# Reading a minibinder's interface with AcuB

The binder covers a mixed surface on the acetoin utilization protein AcuB from Bacillus subtilis. It takes in a helix bearing glutamates and small hydrophobic side chains, a short piece of strand, and loops that present valines, histidines and aspartates.

Target sequence: MIVEQIMKRDVITLTKTDTLETAICKLKEFHIRHLPVVDEERHVIGMITDRDMKQASPSIFEENKRSLFLTRSVDSIMKKDVVCAHPLDFVEEISAVFYEHGIGCLPVVHHQKLIGILTKTDLLRTFVKLTGADQPGSQIEIKVNDITKSLAEISSLCQDLQVKILSVLVYPHDDPGVKVLVFRVKTMNPLPFLQALQRNGHHVVWPSEQRDLL

Starting minibinder, 94 residues: GPSPVERFRRRYEEAAKGRDGPRVLVRRARRANLSPEEVEAAANVLMDAAIELAEENGDDEMAEELRELRESIEDPDILFVEARRALRQLLASR

The two are predicted to dock like this:
Amino acid sequence: MIVEQIMKRDVITLTKTDTLETAICKLKEFHIRHLPVVDEERHVIGMITDRDMKQASPSIFEENKRSLFLTRSVDSIMKKDVVCAHPLDFVEEISAVFYEHGIGCLPVVHHQKLIGILTKTDLLRTFVKLTGADQPGSQIEIKVNDITKSLAEISSLCQDLQVKILSVLVYPHDDPGVKVLVFRVKTMNPLPFLQALQRNGHHVVWPSEQRDLL
Amino acid sequence: GPSPVERFRRRYEEAAKGRDGPRVLVRRARRANLSPEEVEAAANVLMDAAIELAEENGDDEMAEELRELRESIEDPDILFVEARRALRQLLASR
Repeated sequence: MIVEQIMKRDVITLTKTDTLETAICKLKEFHIRHLPVVDEERHVIGMITDRDMKQASPSIFEENKRSLFLTRSVDSIMKKDVVCAHPLDFVEEISAVFYEHGIGCLPVVHHQKLIGILTKTDLLRTFVKLTGADQPGSQIEIKVNDITKSLAEISSLCQDLQVKILSVLVYPHDDPGVKVLVFRVKTMNPLPFLQALQRNGHHVVWPSEQRDLL
Repeated sequence: GPSPVERFRRRYEEAAKGRDGPRVLVRRARRANLSPEEVEAAANVLMDAAIELAEENGDDEMAEELRELRESIEDPDILFVEARRALRQLLASR
């Protein structure tokens, strides 16, 4: 899944000559916290946030200074070193970009031009969709030594039992050569599937027998 | 004198030199300031750095796969994204 498939294309923007009053109004009106600043060719030249505005603004007790502050151009306080996403970036890579840069929003840029915007909320929504966590189902975790062989065998069991798979993930394990296959399946009663897995020699680590969830 | 694109390519190649050069390249490639011509130049420098890092890691199979990938991709934007991804992944695997 690539960034251009999930990005918001209708991006609220500023120009560098817009006032800070205009920036505040747009943040409030559209219930957003980040505004890209673009030039006449829609090239991204800066970024301004509600936090940047707050840190730069005078005290509420300094009314004259607040009025002058609101008339300043956005270019006077905007961040010019803008981290962006490419429309062809993989969505899973973007989580690392947010983490590494301590940011909550990425403009999506193609050849300097702003074409979209992506937020942490968009990534969370995508993660929920990809894992099937927004659907009724059961999670089963299986410790495996050979991912390809185990996946083929387990998929065959799902087909035989008519168990619908919502998602499959591969988790690392501390032991070299060991992985955990995480299946989310569309049933609230996974017992027949668990019994088939065990009968066929698969090492189920969740749900645990010690918890007697079955 | 050299073209604007060649001056850009030279700056990218200079940034690739040094101990943290590949990390600097990935960070630069994440900025909003690359023209279409600069994307193509950056893609080639990023791919060179990825191939060199794979060879330094002793992964000659990966290095050959990256060379084949470079030859198979005609779209500079695809090459750019793939090269940046490969370099980042090789750095993370150290």

Every structure here, and every effect on binding, comes from computational prediction rather than measurement.

At the start, binder helix 2 places Arg30, Arg31 and Ala32 along the target's Asp81 to Cys84 segment. Binder helix 5 meets the target's histidines through Asp77 and its acidic residues through three arginines. Each candidate applies its edits to the best binder so far, called the baseline.

## Candidate 1: Pro2Glu + Arg30Glu

Q: Is Pro2Glu + Arg30Glu predicted to bind more strongly or more weakly than the baseline?

A: More weakly. Binder Arg30 rests against the target's Val83 and Val97, hydrogen-bonds backbone to backbone with Cys84, and pairs with Asp89. Glutamate could repel that aspartate, but the variant cannot be placed reliably. Binder Pro2, which has no lasting contact, changes too.

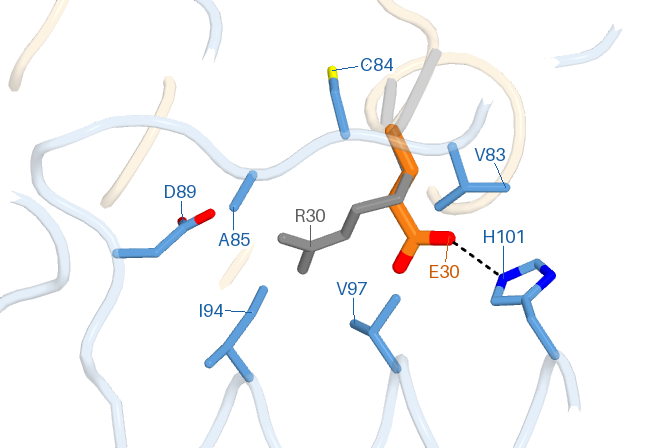
Arg30Glu near the target's Val83, Asp89 and Val97, with the old side chain gray, the new one orange and target residues blue. In every panel, a dashed line is a polar contact in that particular model; the discussion ignores those that don't recur across predictions.

## Candidate 2: Asn33Thr + Arg88Tyr

Q: Is Asn33Thr + Arg88Tyr a stronger binder?

A: No, it is predicted to bind about as well. Binder Thr33 engages the target's Gln112, which asparagine only brushes, while Tyr88 replaces a salt bridge to target Glu100 with a hydrogen bond and packing. These trades, with shifts elsewhere, may cancel. The baseline stays.

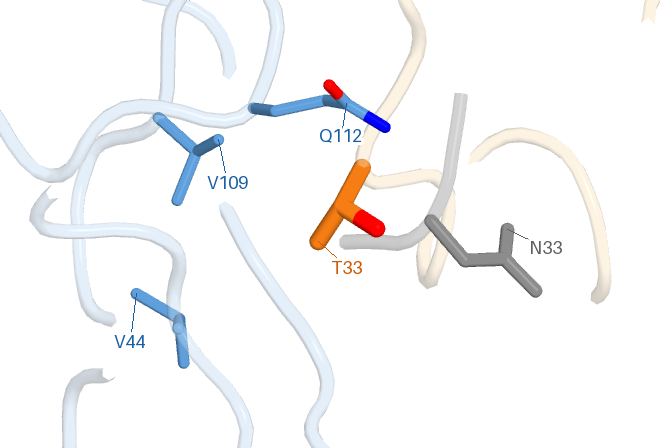
Asn33Thr beside the target's Val44, Val109 and Gln112.

## Candidate 3: Asn33His + Arg84His

Q: Imagine a binder differing from the baseline only by Asn33His + Arg84His. How does its affinity compare?

A: Predicted affinity is lower, and no dependable pose emerges. Binder Arg84 forms a salt bridge with target Asp89, which a shorter, mostly neutral histidine probably cannot keep. The loop edit near target Gln112 may also contribute.

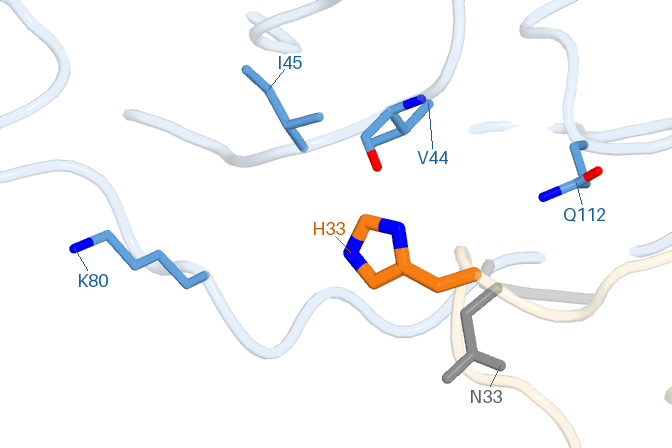
Asn33His with the target's Val44, Ile45, Lys80 and Gln112.

## Candidate 4: Ala32Phe + Arg85Trp + Arg88Phe

Q: Would dropping Ala32Phe + Arg85Trp + Arg88Phe mean missing a better binder?

A: No, predicted binding declines. The edits remove the charges that pair with target Glu93 and Glu100, and put a ring where alanine fits against target Cys84 and Val109. Lost attraction and crowding are both plausible, though the new arrangement is uncertain.

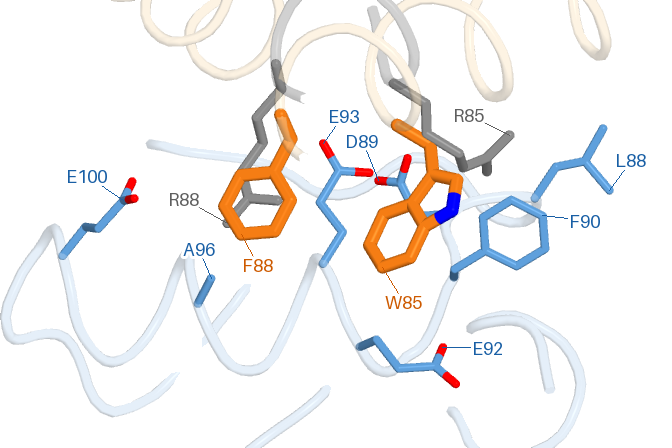
Arg85Trp + Arg88Phe near the target's Phe90, Glu93 and Glu100.

## Candidate 5: Val26Ala + Ala32Gly

Q: What's the likely effect of Val26Ala + Ala32Gly?

A: No real change in predicted binding, so neither edit is kept. Binder Val26 has no stable contact, and glycine removes the methyl group that meets target Cys84 and Val109. That methyl may be dispensable, but there is no trustworthy pose to check.

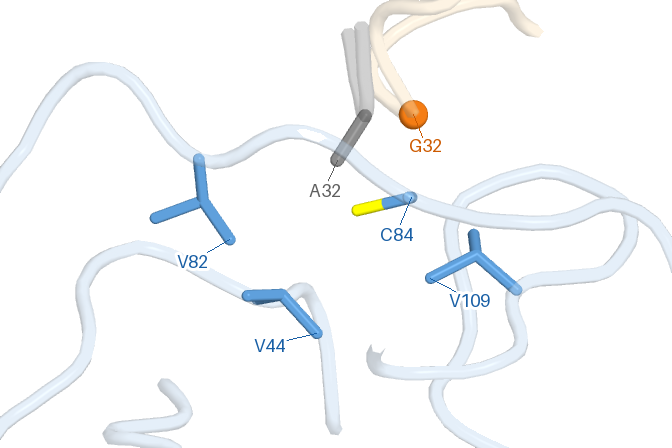
Ala32Gly among the target's Val44, Val82, Cys84 and Val109.

## Candidate 6: Arg30His + Asp77Gln + Arg84Glu

Q: Is Arg30His + Asp77Gln + Arg84Glu stronger or weaker than the baseline?

A: Weaker, by prediction, with its placement unresolved. Target Asp89 loses both arginine partners, one replaced by a like charge. Binder Asp77's hydrogen bonds to target His86, His110 and His111 are also at risk. Any of these could explain the loss.

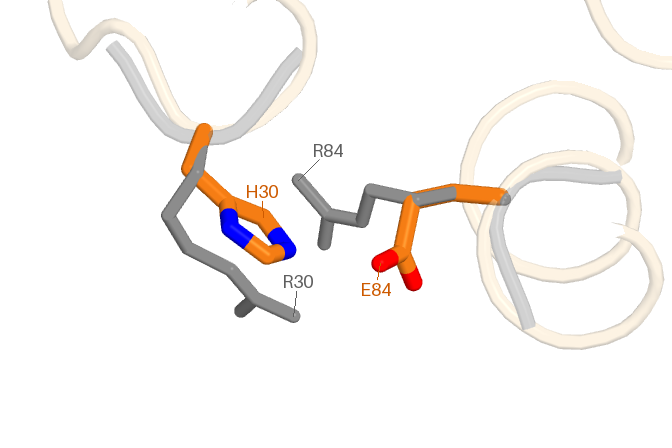
Arg30His + Arg84Glu, with the old binder laid onto the new pose and no target residues drawn.

## Candidate 7: Arg31Gly + Ala32Tyr + Asp77Leu + Ile78Met

Q: Is Arg31Gly + Ala32Tyr + Asp77Leu + Ile78Met a stronger binder?

A: No, it is modelled as weaker. Glycine cannot keep the salt bridge to target Asp81, and leucine's side chain cannot hydrogen-bond to the target's histidines. With four edits and no settled pose, the cause remains open.

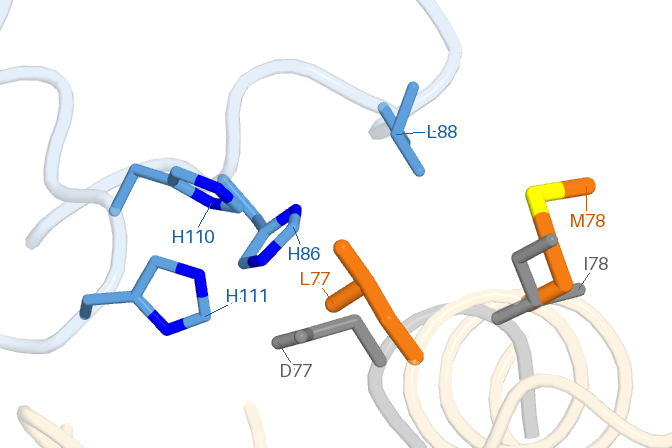
Asp77Leu + Ile78Met beside the target's His86, Leu88, His110 and His111.

## Candidate 8: Arg30Glu + Arg31Met + Ala32Tyr + Arg88His

Q: Suppose the baseline takes on Arg30Glu + Arg31Met + Ala32Tyr + Arg88His. How does affinity compare?

A: Computed affinity is lower. The binder gives up arginines that pair with target Asp89, Asp81 and Glu100, and its position 32 again becomes bulky. The new contacts are uncertain, but a poorer charge match is a reasonable inference.

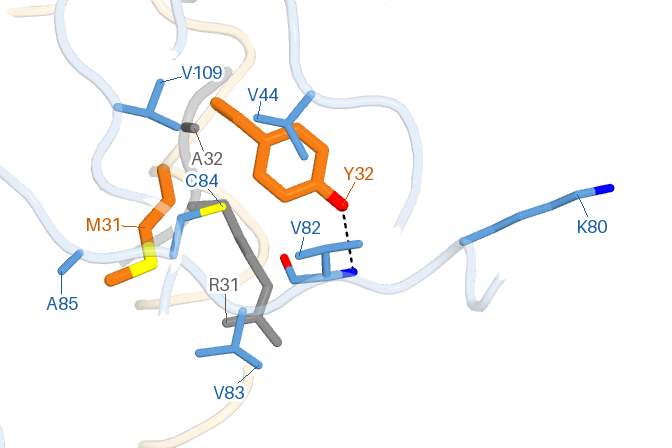
Arg31Met + Ala32Tyr near the target's Val82, Val83, Cys84 and Val109, with the old binder laid onto the new pose.

## Candidate 9: Arg31Gln + Ser35Asn

Q: Would leaving out Arg31Gln + Ser35Asn cost us a better binder?

A: No, predicted binding is about the same, and the baseline stands. Binder Gln31 lies against target Val82 and Val83, perhaps offsetting the lost salt bridge to Asp81. Binder Arg30 and Asp77 also shed some contacts, while Asn35 only skims the target.

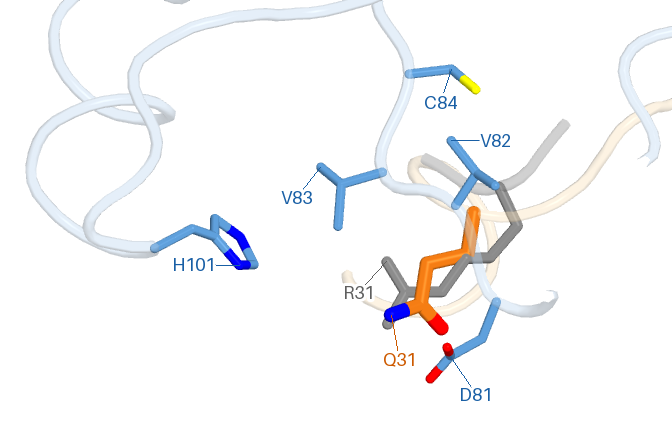
Arg31Gln with the target's Asp81, Val82 and Val83.

## Candidate 10: Phe8Leu + Asn33Gly + Leu34Val + Glu68Ala

Q: What should we expect from Phe8Leu + Asn33Gly + Leu34Val + Glu68Ala?

A: A loss in predicted binding, with no reliable pose. The old contacts do not explain it: binder Phe8 and Glu68 have no steady ones, and Asn33 and Leu34 only graze the target. A change in the binder's own shape is possible.

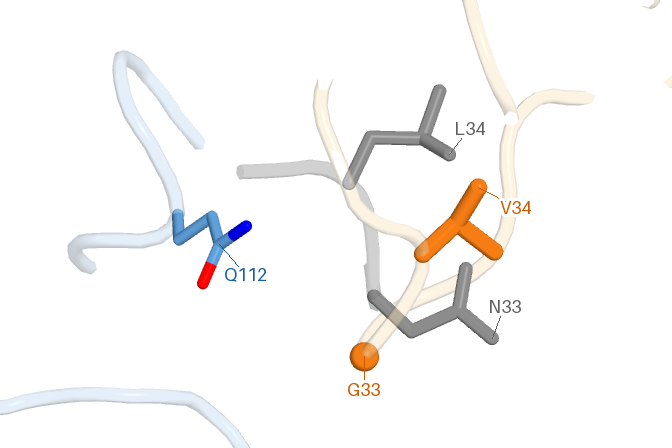
Asn33Gly + Leu34Val beside the target's Gln112.

## Candidate 11: Pro36His + Arg85His

Q: Does Pro36His + Arg85His strengthen or weaken binding?

A: It slightly weakens predicted binding. Binder Pro36 sits against target His111, while binder Arg85 lies on target Phe90 and pairs with Glu93. Losing that charge pair may matter, although neither new histidine can be located with confidence.

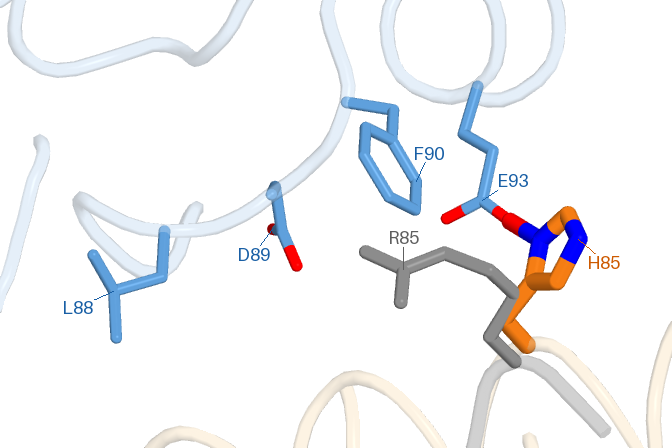
Arg85His near the target's Phe90 and Glu93.

## Candidate 12: Ser35Thr + Val39Leu + Phe80Tyr

Q: Is Ser35Thr + Val39Leu + Phe80Tyr a stronger binder?

A: Yes, it is predicted to be stronger, and all three edits enter the baseline. Binder Tyr80 keeps a ring against target His86. The longer Leu39 now brushes target His86 as well as His111, and binder Thr35 stays in light contact with target Gln112. The fit may be snugger, but such small contact changes do not clearly explain the gain.

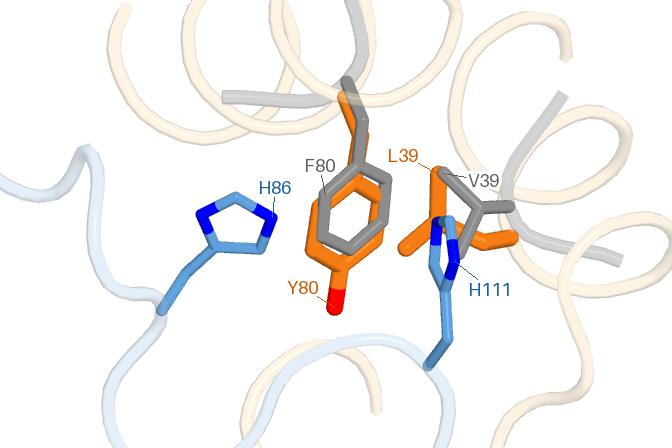
Phe80Tyr + Val39Leu with the target's His86 and His111.

## Candidate 13: Leu34Phe + Ala92Leu

Q: Picture the new baseline with only Leu34Phe + Ala92Leu added. How does affinity compare?

A: Predicted affinity is probably lower, so the pair is not adopted. Binder Phe34 gains a backbone hydrogen bond with target Gln112, binder Thr35 and Asp77 add packing, and Leu92 finds no steady partner. The contacts do not account for a decline.

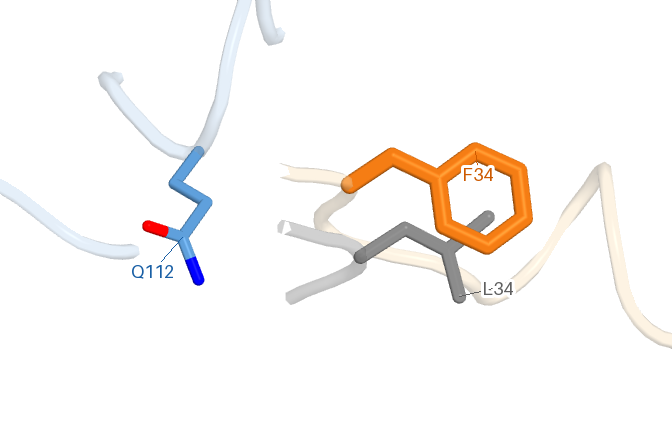
Leu34Phe beside the target's Gln112.

## Candidate 14: Leu34Val + Glu65Ser

Q: Would skipping Leu34Val + Glu65Ser mean missing a better binder?

A: No, modelled binding declines. Neither edited position changes its own contacts. Despite gains elsewhere, binder Asn33 loses its backbone hydrogen bond to target Gln112, and binder Asp77 loses packing with target His86. Valine, branched close to the backbone, may disturb the loop, though its effect is not isolated.

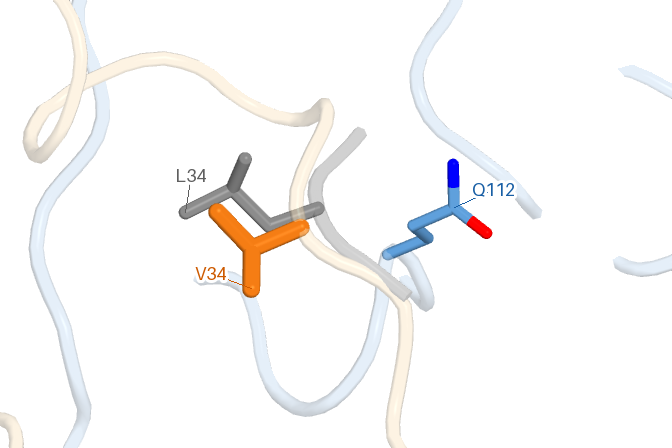
Leu34Val beside the target's Gln112.

## Candidate 15: Arg30Glu + Ala32Ser

Q: What's the likely effect of Arg30Glu + Ala32Ser?

A: A predicted loss in binding, with the pose in doubt. Binder Ala32 touches the target only lightly in this baseline, so suspicion falls on placing glutamate near target Asp89. Arg30Glu has now appeared in three losing candidates, though never alone.

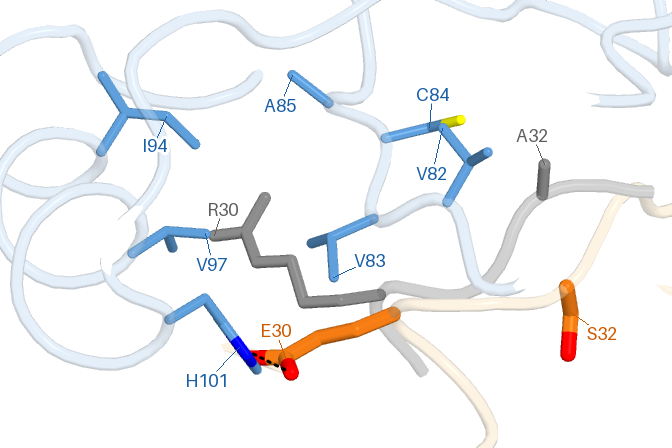
Arg30Glu + Ala32Ser near the target's Val82, Val83, Cys84 and Val97.

## Candidate 16: Asn33Gly + Leu34Val

Q: Is Asn33Gly + Leu34Val stronger or weaker than the baseline?

A: Weaker in the prediction, without a well-defined pose. In this baseline, binder Asn33 hydrogen-bonds to the backbone of target Val44 and, through its own backbone, to target Gln112. Glycine removes the side chain and may loosen the loop. This pair could also explain candidate 10, although the baseline differs.

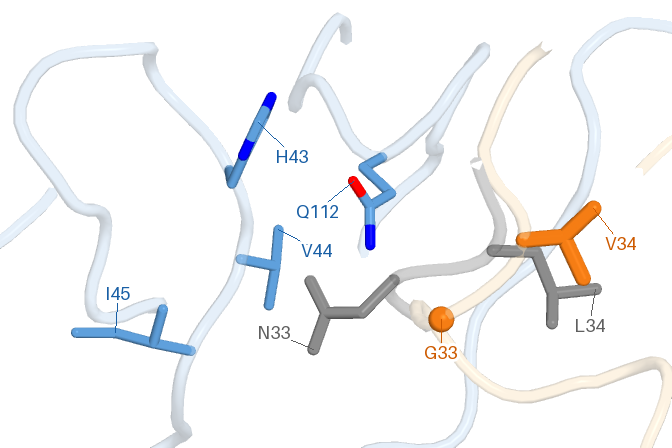
Asn33Gly + Leu34Val with the target's His43, Val44, Ile45 and Gln112.

## Candidate 17: Leu34Phe + Pro36Ala

Q: Is Leu34Phe + Pro36Ala a stronger binder?

A: Yes, computed binding is stronger, and both edits are carried forward. The contacts do not say why: binder Phe34 grazes target His111 and Gln112, and binder Ala36 rests on target His111, just as their predecessors do. Since Leu34Phe probably loses when paired with Ala92Leu, its partner edit seems to matter. Replacing proline may let the neighbouring loop settle differently.

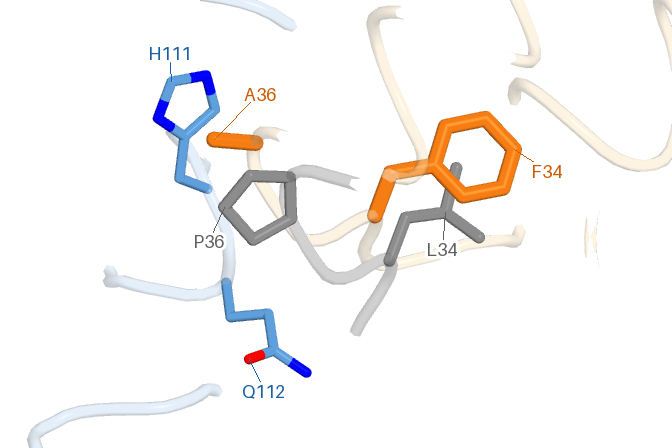
Leu34Phe + Pro36Ala beside the target's His111 and Gln112.

## Candidate 18: Arg27Glu + Arg30Tyr + Thr35Ser + Gln89Arg

Q: Imagine adding Arg27Glu + Arg30Tyr + Thr35Ser + Gln89Arg to the baseline. How does affinity compare?

A: Predicted affinity is higher, and all four edits are kept. Binder Tyr30 gives up the salt bridge to target Asp89 and one hydrogen bond to Cys84. It retains the packing against target Val83 and Val97 and the backbone-to-backbone bond with Cys84, so a broad ring appears to suit this hydrophobic patch.

Binder Arg89 adds a salt bridge to target Glu93. Binder Ser35 still meets target Gln112, Glu27 has no lasting contact, and Asn33 loses its bond to target Val44. The new charge pair may help, but no single edit can claim the gain.

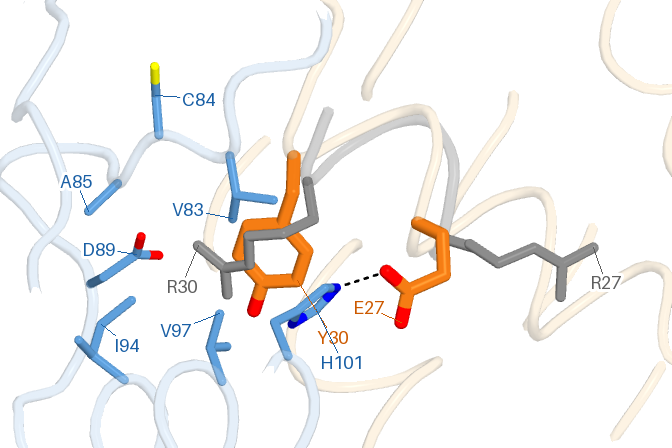
Arg30Tyr + Arg27Glu with the target's Val83, Cys84, Asp89 and Val97.

## What this surface asks of a binder

Candidate 18 is the best design overall. Its predicted binding is far better than the starting design's, and its interface is modelled with moderate confidence.

Final sequence: GPSPVERFRRRYEEAAKGRDGPRVLVERAYRANFSAEELEAAANVLMDAAIELAEENGDDEMAEELRELRESIEDPDILYVEARRALRRLLASR

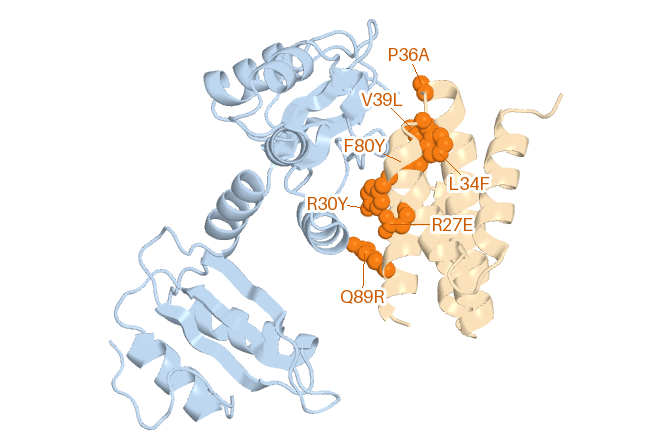
The whole final complex, with the target pale blue, the binder pale orange and side chains that differ from the start as orange spheres.

The predictions favor positive charge along binder helix 5, where Arg84 pairs with target Asp89, Arg85 and Arg89 with target Glu93, and Arg88 with target Glu100. A hydrogen-bonding tyrosine also appears tolerated at binder position 88. Earlier in that helix, they favor Asp77 among the target's His86, His110 and His111, an aromatic ring at position 80 against target His86, and Val81 against target His86 and Leu88.

On binder helix 2, they favor arginine or tyrosine at position 30, covering target Val83 and Val97 while the backbone bonds to Cys84. Binder position 31 appears to accept glutamine as well as arginine, and position 32 is best left small. Just beyond, the favored binder combination is Asn33, Phe34, Ser35 and Ala36, beside the target's Val109, His111 and Gln112.

The predictions argue against glutamate at binder position 30, large rings at 32, glycine at 33 together with valine at 34, replacing Asp77, and stripping away the arginines that face the target's acids. Because every candidate combines edits, these preferences are inferred from groups of changes and may depend on the neighbouring residues.